The surface covered by this antibody runs across a bacterial acylphosphatase, from a strand and its glycine-rich loop onto the following helix, and takes in a neighbouring pair of leucines. It offers positive charges, backbone hydrogen-bonding groups and a small hydrophobic patch.

Target: MKTGMHCVIYGRVQGVGFRQSTQKKAQALGVGGWVRNCENGSVELVAAGEQVAVQALVDWLEQGPLLAEVTQLEINPLTHFESFETFKVMAD

Starting antibody Fv: VH: QVQLQESGPGLVKPSETLSLTCTVSGGSISKYLLSWIRQPPGKGLEWIGYINYSGSTKYNPSLRSRVTISVDTSKNQFSLKLSSVTAADTAVYYCARDSGISPDLPLAEVIWGQGTMVTVSS VL: DIQMTQSPSSLSASVGDRVTITCQASQDIVMYSNWYQQKPGKAPKLLIYDDDDLYTGVPSRFSGSGSGTDFTFTISSLQPEDIATYYCQQVSETSITFGLGTKVDIK

A model of the two together, with the target as the first chain:
Amino acid sequence: MKTGMHCVIYGRVQGVGFRQSTQKKAQALGVGGWVRNCENGSVELVAAGEQVAVQALVDWLEQGPLLAEVTQLEINPLTHFESFETFKVMAD
Amino acid sequence: QVQLQESGPGLVKPSETLSLTCTVSGGSISKYLLSWIRQPPGKGLEWIGYINYSGSTKYNPSLRSRVTISVDTSKNQFSLKLSSVTAADTAVYYCARDSGISPDLPLAEVIWGQGTMVTVSS
Amino acid sequence: DIQMTQSPSSLSASVGDRVTITCQASQDIVMYSNWYQQKPGKAPKLLIYDDDDLYTGVPSRFSGSGSGTDFTFTISSLQPEDIATYYCQQVSETSITFGLGTKVDIK
Repeated sequence: MKTGMHCVIYGRVQGVGFRQSTQKKAQALGVGGWVRNCENGSVELVAAGEQVAVQALVDWLEQGPLLAEVTQLEINPLTHFESFETFKVMAD
Repeated sequence: QVQLQESGPGLVKPSETLSLTCTVSGGSISKYLLSWIRQPPGKGLEWIGYINYSGSTKYNPSLRSRVTISVDTSKNQFSLKLSSVTAADTAVYYCARDSGISPDLPLAEVIWGQGTMVTVSS
Repeated sequence: DIQMTQSPSSLSASVGDRVTITCQASQDIVMYSNWYQQKPGKAPKLLIYDDDDLYTGVPSRFSGSGSGTDFTFTISSLQPEDIATYYCQQVSETSITFGLGTKVDIK
């Protein structure tokens, strides 16, 4: 079953390898989408793929990479989403 | 301008505890990630550990059994204790303050102390 | 524990040369890299974070890239003030490890 999620991650989440680690995690799970840094200090992403794989990625976002401190995680299921072949780190 | 300064004994006897303090001036330690790093003479850098803004610590696995990092917010200081030292613990010790949680600004800021030499010798 | 193999251990190049330094991690787990410059008697300075992002105030001749557990640092045109030792740092979910350093000198 395919699903899509839009997530915004708050806390100490920029400059701690969050985007790069998310890309590598998504690639290992076979999840497509993108991730970027926001000007307000948050990280924003879209993830699409098999429901179990997308959920595994979203579960990982609660902790993030070692030096991250996630204080809030917004998760919004997408009713309409593109198919992505890869997971990309977007330019700011 | 924020500055970090390491202080403590420059000479420590084998089997004793190395104890260092990092004093922060011109800024706060609250809500920041606070780290210790060392460098043996003529060698590379070795991460020792950190204490984060929730009070949780993480230590280098090779040192974990001997390391304690603590914070004294009333003195704007954080400290390193390394127990049961040997000559292999001789190094320049650095403290560092990494960026904290900033709801307003996304800027990362990493500030290192100048380092202090600690020699372990009889 | 994760070891970082940094290559070369030293190099000598002319002003204006392109310099490339590599690091490879001993384990295939999720990680990213940072790169530091250290001059004698000074604390290290962060140059590159998150594999390829330039730290504030760092000249654009410095760059980095990463793929899996292989990381690369480049000085596009070596300058006299770039004489230093350069360290990679990996940050994984389990640990933080530095490479042994690369001493860069001018011919």

Numbering is sequential along each chain, and antibody residues are called heavy or light. All structures and binding outcomes here come from computational prediction, not measurement. Each variant is compared with the parent sequence, the best design up to that point.

## Heavy 33 and 98, light 49

What comes of changing heavy leucine 33 to serine, heavy aspartate 98 to isoleucine and light tyrosine 49 to arginine?

The combination is predicted to be highly damaging, with no reliable binding pose. In the parent, heavy Asp98 forms a salt bridge with target Arg12, light Tyr49 rests on target Gly15, and heavy Leu33 grazes target Arg12 and Leu67. Any of the mutations could be responsible.

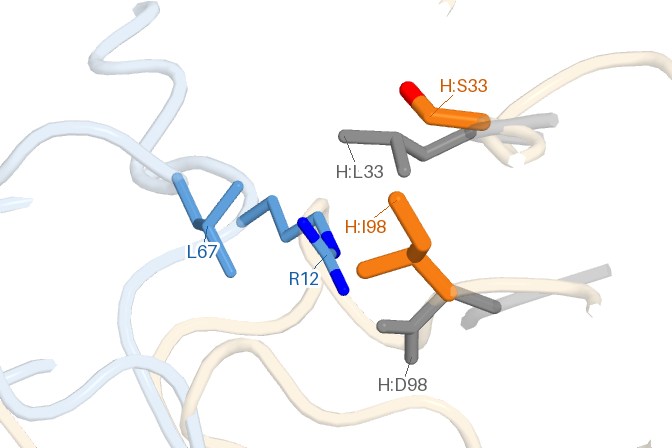
Heavy leucine 33 to serine and aspartate 98 to isoleucine are overlaid on the parent's pose near target Arg12 and Leu67, with old side chains gray, new ones orange and target residues blue. The close-ups each come from a single predicted structure, whose polar contacts are dashed; some don't hold up in repeat predictions, and the text doesn't count them.

## Light 51

How does light aspartate 51 to methionine fare?

It is expected to hurt badly. The aspartate, in CDR-L2, lies against target Gln20 and pairs with target Lys24, while the variant cannot be placed confidently. A longer, uncharged side chain probably suits this polar stretch of helix poorly.

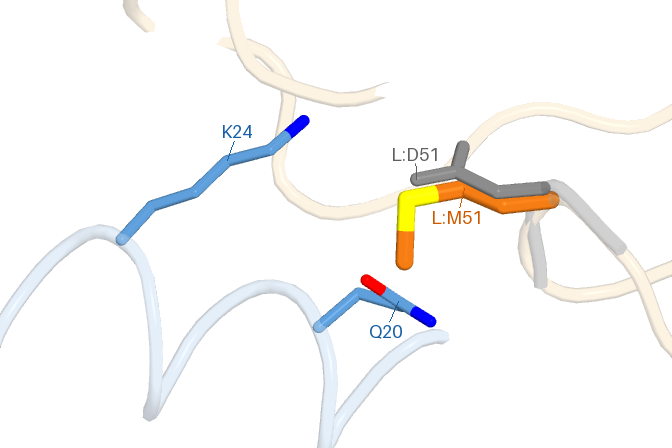
Light aspartate 51 to methionine is overlaid on the parent's pose beside target Gln20 and Lys24.

## Heavy 50, light 50 and 53

What if heavy tyrosine 50 goes to serine, light aspartate 50 to phenylalanine and light aspartate 53 to lysine?

This variant is predicted to be strongly deleterious, and its pose is uncertain. Both aspartates form salt bridges with target Arg19 in the parent, so the mutations remove that attraction and may introduce repulsion. Heavy position 50 also loses the ring that leans on target Leu67.

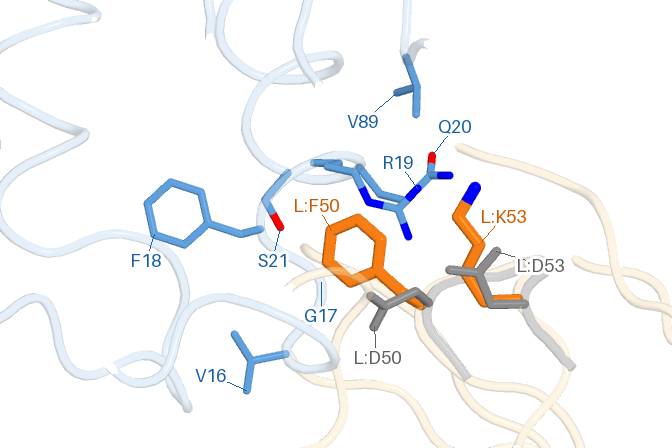
Light aspartate 50 to phenylalanine and aspartate 53 to lysine are overlaid on the parent's pose near target Gly17, Arg19 and Gln20.

## Heavy 101 and 102, light 96

What is the effect of heavy isoleucine 101 to arginine, heavy serine 102 to methionine and light isoleucine 96 to proline?

Together they are predicted to be neutral, so the parent stays. Heavy Arg101 settles against target Gln14, where the isoleucine only skimmed nearby residues, and heavy 102 remains without a steady partner. Light Pro96 gives up most of the isoleucine's packing on target Leu66 and Leu67. Gains and losses may cancel.

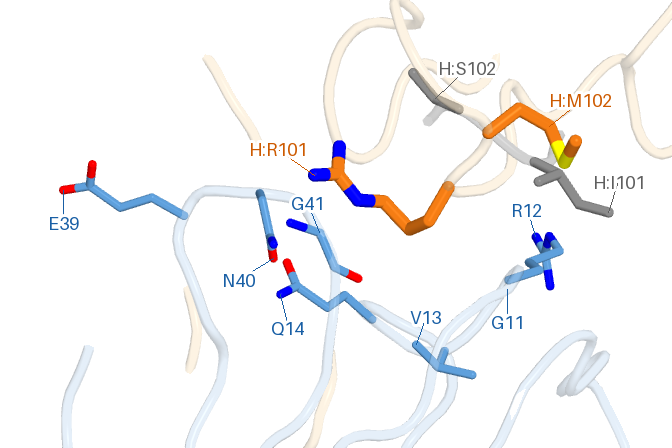
Heavy isoleucine 101 to arginine and serine 102 to methionine appear near target Arg12, Gln14 and Asn40.

## Heavy 101, light 49 and 93

Where do heavy isoleucine 101 to valine, light tyrosine 49 to aspartate and light glutamate 93 to leucine lead?

The set is predicted to be very harmful, leaving no trustworthy pose. The heavy mutation trims a marginal contact. The light mutations remove the ring over target Gly15 and the group that hydrogen-bonds to target Trp60, making them likelier causes, though neither is isolated.

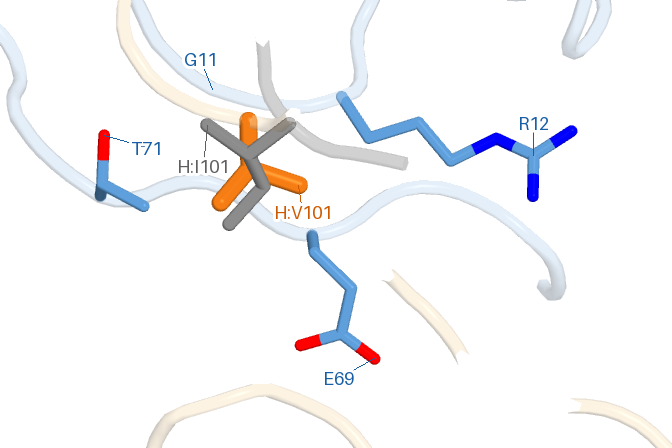
Heavy isoleucine 101 to valine is shown near target Gly11, Arg12, Glu69 and Thr71.

## Heavy 98 and 102, light 51

What happens with heavy aspartate 98 to serine, heavy serine 102 to threonine and light aspartate 51 to tyrosine?

They are expected to hurt severely, and no dependable complex emerges. The aspartates supplied salt bridges to target Arg12 and Lys24, whereas heavy Ser102 had no steady contact. The earlier methionine result suggests that replacing light Asp51 could be enough to explain this.

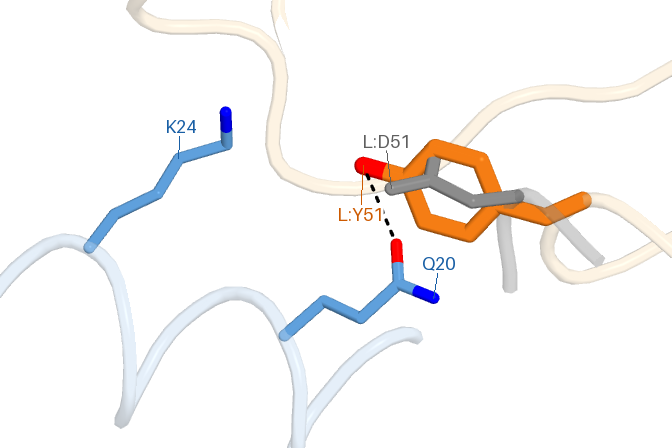
Light aspartate 51 to tyrosine is shown with target Gln20 and Lys24.

## Light 49

Does light tyrosine 49 to phenylalanine make a difference?

The mutation is predicted to be harmless but no improvement, and it is not kept. Either ring at this framework position sits on target Gly15, so the hydroxyl seems dispensable. Glycine has no side chain, letting a flat ring approach the backbone closely.

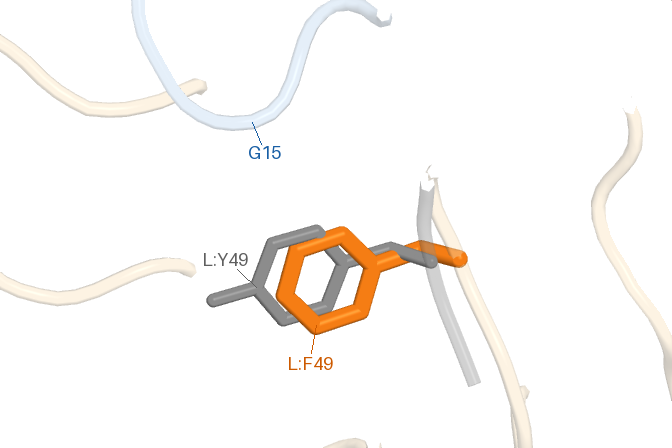
Light tyrosine 49 to phenylalanine is shown beside target Gly15.

## Light 93

What about light glutamate 93 to methionine?

This one is predicted to be deleterious. In CDR-L3, the glutamate's hydrogen bond to target Trp60 gives way to simple packing, and CDR-L1 rearranges its contacts with the target helix. The site appears to prefer a polar partner, even beside a largely hydrophobic tryptophan.

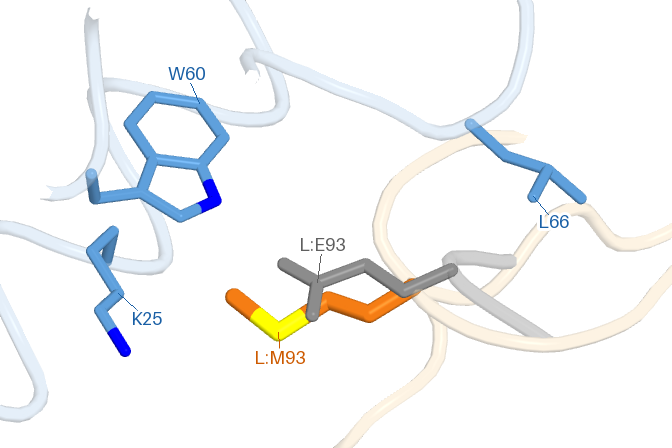
Light glutamate 93 to methionine is shown with target Lys25, Trp60 and Leu66.

## Heavy 31 and 105, light 91

How does the design respond to heavy lysine 31 to glycine, heavy leucine 105 to phenylalanine and light valine 91 to isoleucine?

The variant is predicted to be beneficial and becomes the parent sequence. Heavy Lys31 had no steady contact, but glycine hydrogen-bonds through its backbone to target Arg12, perhaps aided by flexibility or the removal of a like charge. Heavy Phe105 finds no lasting partner, and light Ile91 packs against target Leu66 while losing Leu67. Light Asp28 also gains a salt bridge to target Lys24. No single mutation can take the credit.

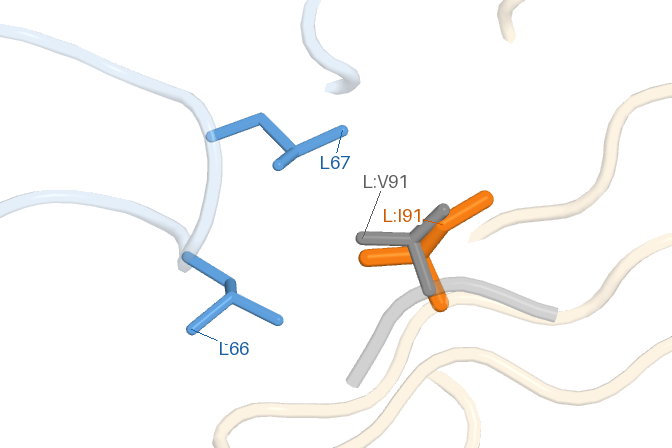
Light valine 91 to isoleucine is shown beside target Leu66 and Leu67.

## Heavy 98

What does heavy aspartate 98 to tyrosine do alone?

In this parent it is predicted to be severely damaging, with no convincing pose. The CDR-H3 aspartate now binds target Arg12 through its backbone, a bond tyrosine could also make in principle. The contacts therefore do not explain the result, which may depend on how the surrounding loop accommodates a ring.

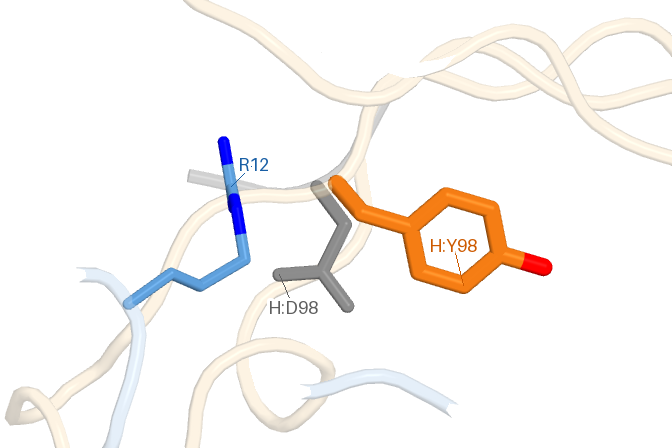
Heavy aspartate 98 to tyrosine is overlaid on the parent's pose near target Arg12.

## Light 32, 50 and 96

What follows from light tyrosine 32 to methionine, light aspartate 50 to tyrosine and light isoleucine 96 to valine?

These are expected to hurt greatly, and the binding position becomes unclear. In the parent, light Tyr32 hydrogen-bonds to the backbone of target Val16, and light Asp50 to that of Gly15 and Gly17. Disturbing both may undo the hold on this loop, while valine offers less bulk to target Leu66 and Leu67.

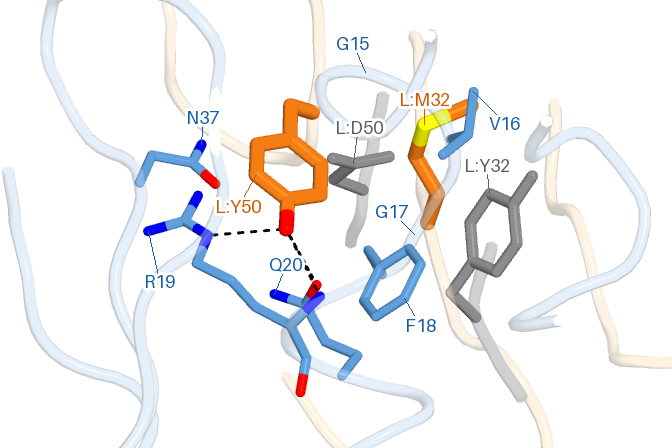
Light aspartate 50 to tyrosine and tyrosine 32 to methionine appear near target Gly15, Val16, Gly17 and Arg19.

## Heavy 98 and 102, light 50

How do heavy aspartate 98 to glutamate, heavy serine 102 to glutamine and light aspartate 50 to serine work out?

They are predicted to be very harmful, giving no credible pose. Both heavy side chains lengthen, one by target Arg12 and the other by target Asn40 and Gly41. Light Ser50 cannot form the aspartate's salt bridge with target Arg19 and may be too short for its backbone partners. The effects cannot be separated.

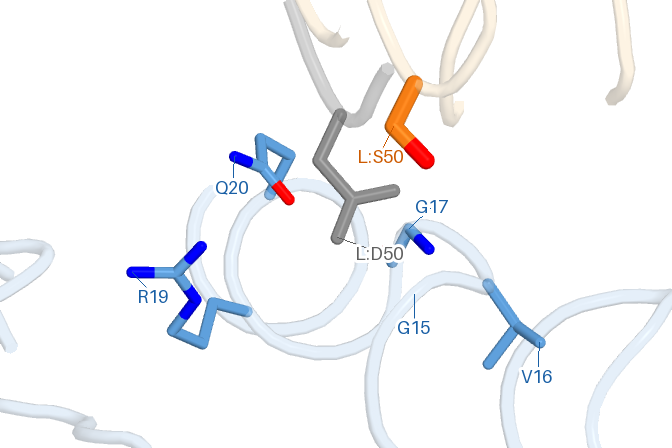
Light aspartate 50 to serine is shown with target Gly15, Gly17, Arg19 and Gln20.

## Heavy 107

What results from heavy leucine 107 to glutamate?

It is expected to help and is carried forward. Neither side chain makes steady contact with the target, although heavy Tyr53 gains packing on target Arg12. The benefit is presumably indirect, perhaps through the shape of CDR-H3 or added negative charge opposite a basic surface.

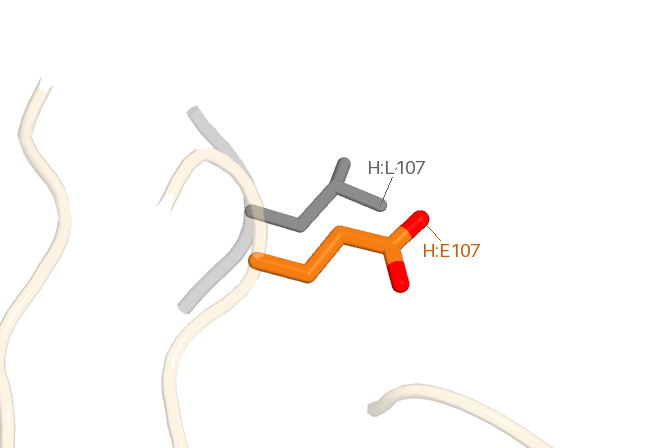
Heavy leucine 107 to glutamate is shown with no target residue close enough to draw.

## Heavy 98 and 103, light 95

What happens when heavy aspartate 98 to tyrosine is combined with heavy proline 103 to arginine and light serine 95 to threonine?

The combination is predicted to be advantageous and becomes the new parent. Heavy 98 trades a salt bridge with target Arg12 for a hydrogen bond to the backbone of target Gly15. Heavy Phe105 now packs on target Arg12, and heavy Tyr53 bonds to the backbone of target Leu67, while light Asp50 loses its salt bridge to target Arg19. Heavy 103 and light 95 still only brush the target.

Since the same tyrosine was predicted to be damaging earlier, context evidently matters. Heavy Glu107 or the removal of the proline may let the loop accept it.

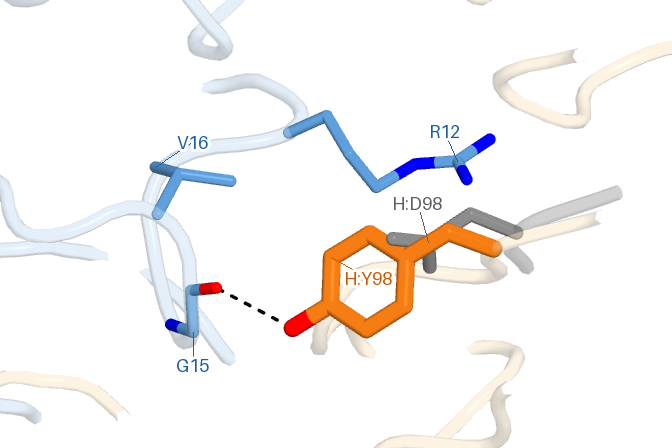
Heavy aspartate 98 to tyrosine is shown with target Arg12, Gly15 and Val16.

## Heavy 99, light 50 and 91

What is the outcome of heavy serine 99 to threonine, light aspartate 50 to asparagine and light isoleucine 91 to valine?

The variant is predicted to be harmful, so the parent is retained. Heavy Thr99 keeps its backbone bond to target Arg12, and light Val91 still meets target Leu66. Light Asn50 preserves the hydrogen bond to target Gly17 but loses those to Gly15 and Gln20, and heavy Tyr53 loses its bond to target Leu67. Asparagine is a plausible cause, since it replaces a hydrogen-bond-accepting oxygen with a donor.

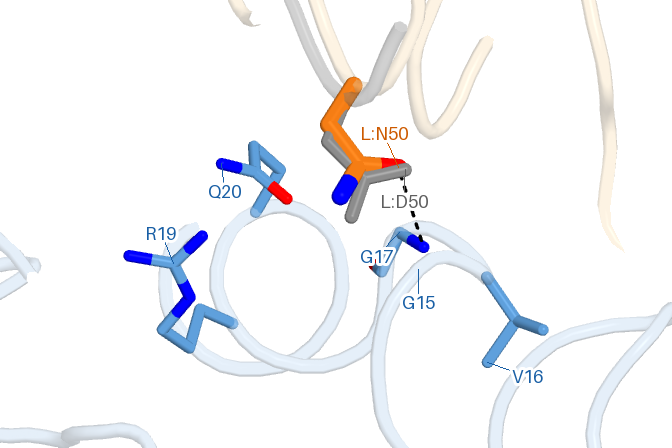
Light aspartate 50 to asparagine is shown with target Gly15, Gly17, Arg19 and Gln20.

## The resulting design

The best design carries heavy Gly31, Tyr98, Arg103, Phe105 and Glu107 with light Ile91 and Thr95. It is predicted to be far better than the start, with a confidently modelled interface.

Final antibody Fv: VH: QVQLQESGPGLVKPSETLSLTCTVSGGSISGYLLSWIRQPPGKGLEWIGYINYSGSTKYNPSLRSRVTISVDTSKNQFSLKLSSVTAADTAVYYCARYSGISRDFPEAEVIWGQGTMVTVSS VL: DIQMTQSPSSLSASVGDRVTITCQASQDIVMYSNWYQQKPGKAPKLLIYDDDDLYTGVPSRFSGSGSGTDFTFTISSLQPEDIATYYCQQISETTITFGLGTKVDIK

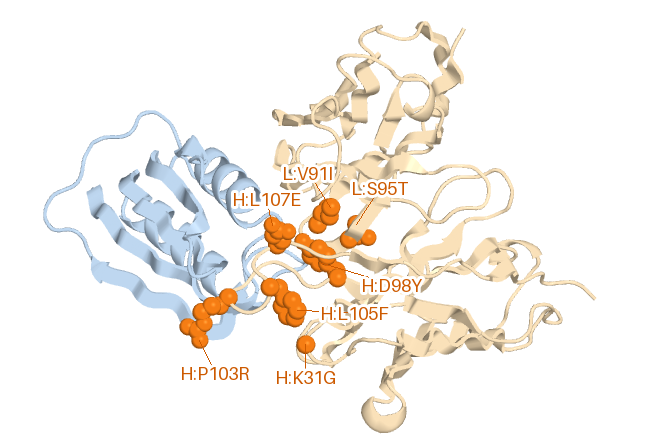
The final complex shows the target in pale blue, the antibody in pale orange and side chains that differ from the start as orange spheres.

## What the target wants

At the target loop from Gly15 to Gly17, the predictions favor backbone hydrogen bonds from light Asp50 and Tyr32, with an aromatic ring at light 49. Along the helix they favor acidic partners: light Asp53 for target Arg19, light Asp28 for target Lys24, light Asp51 beside target Gln20, and light Glu93 near target Lys25 and Trp60.

Target Arg12 is served by backbone bonds from heavy Gly31 and Ser99 and by the rings of heavy Tyr53 and Phe105. Target Leu66 and Leu67 suit hydrophobic packing from heavy Leu33 and Tyr50 and light Ile91 and Ile96.

The predictions argue against methionine at light 51 or 93, and against replacing light Asp50, though that position was only ever changed alongside others. They favor tyrosine at heavy 98 only with the accompanying mutations, so it should not be transferred alone.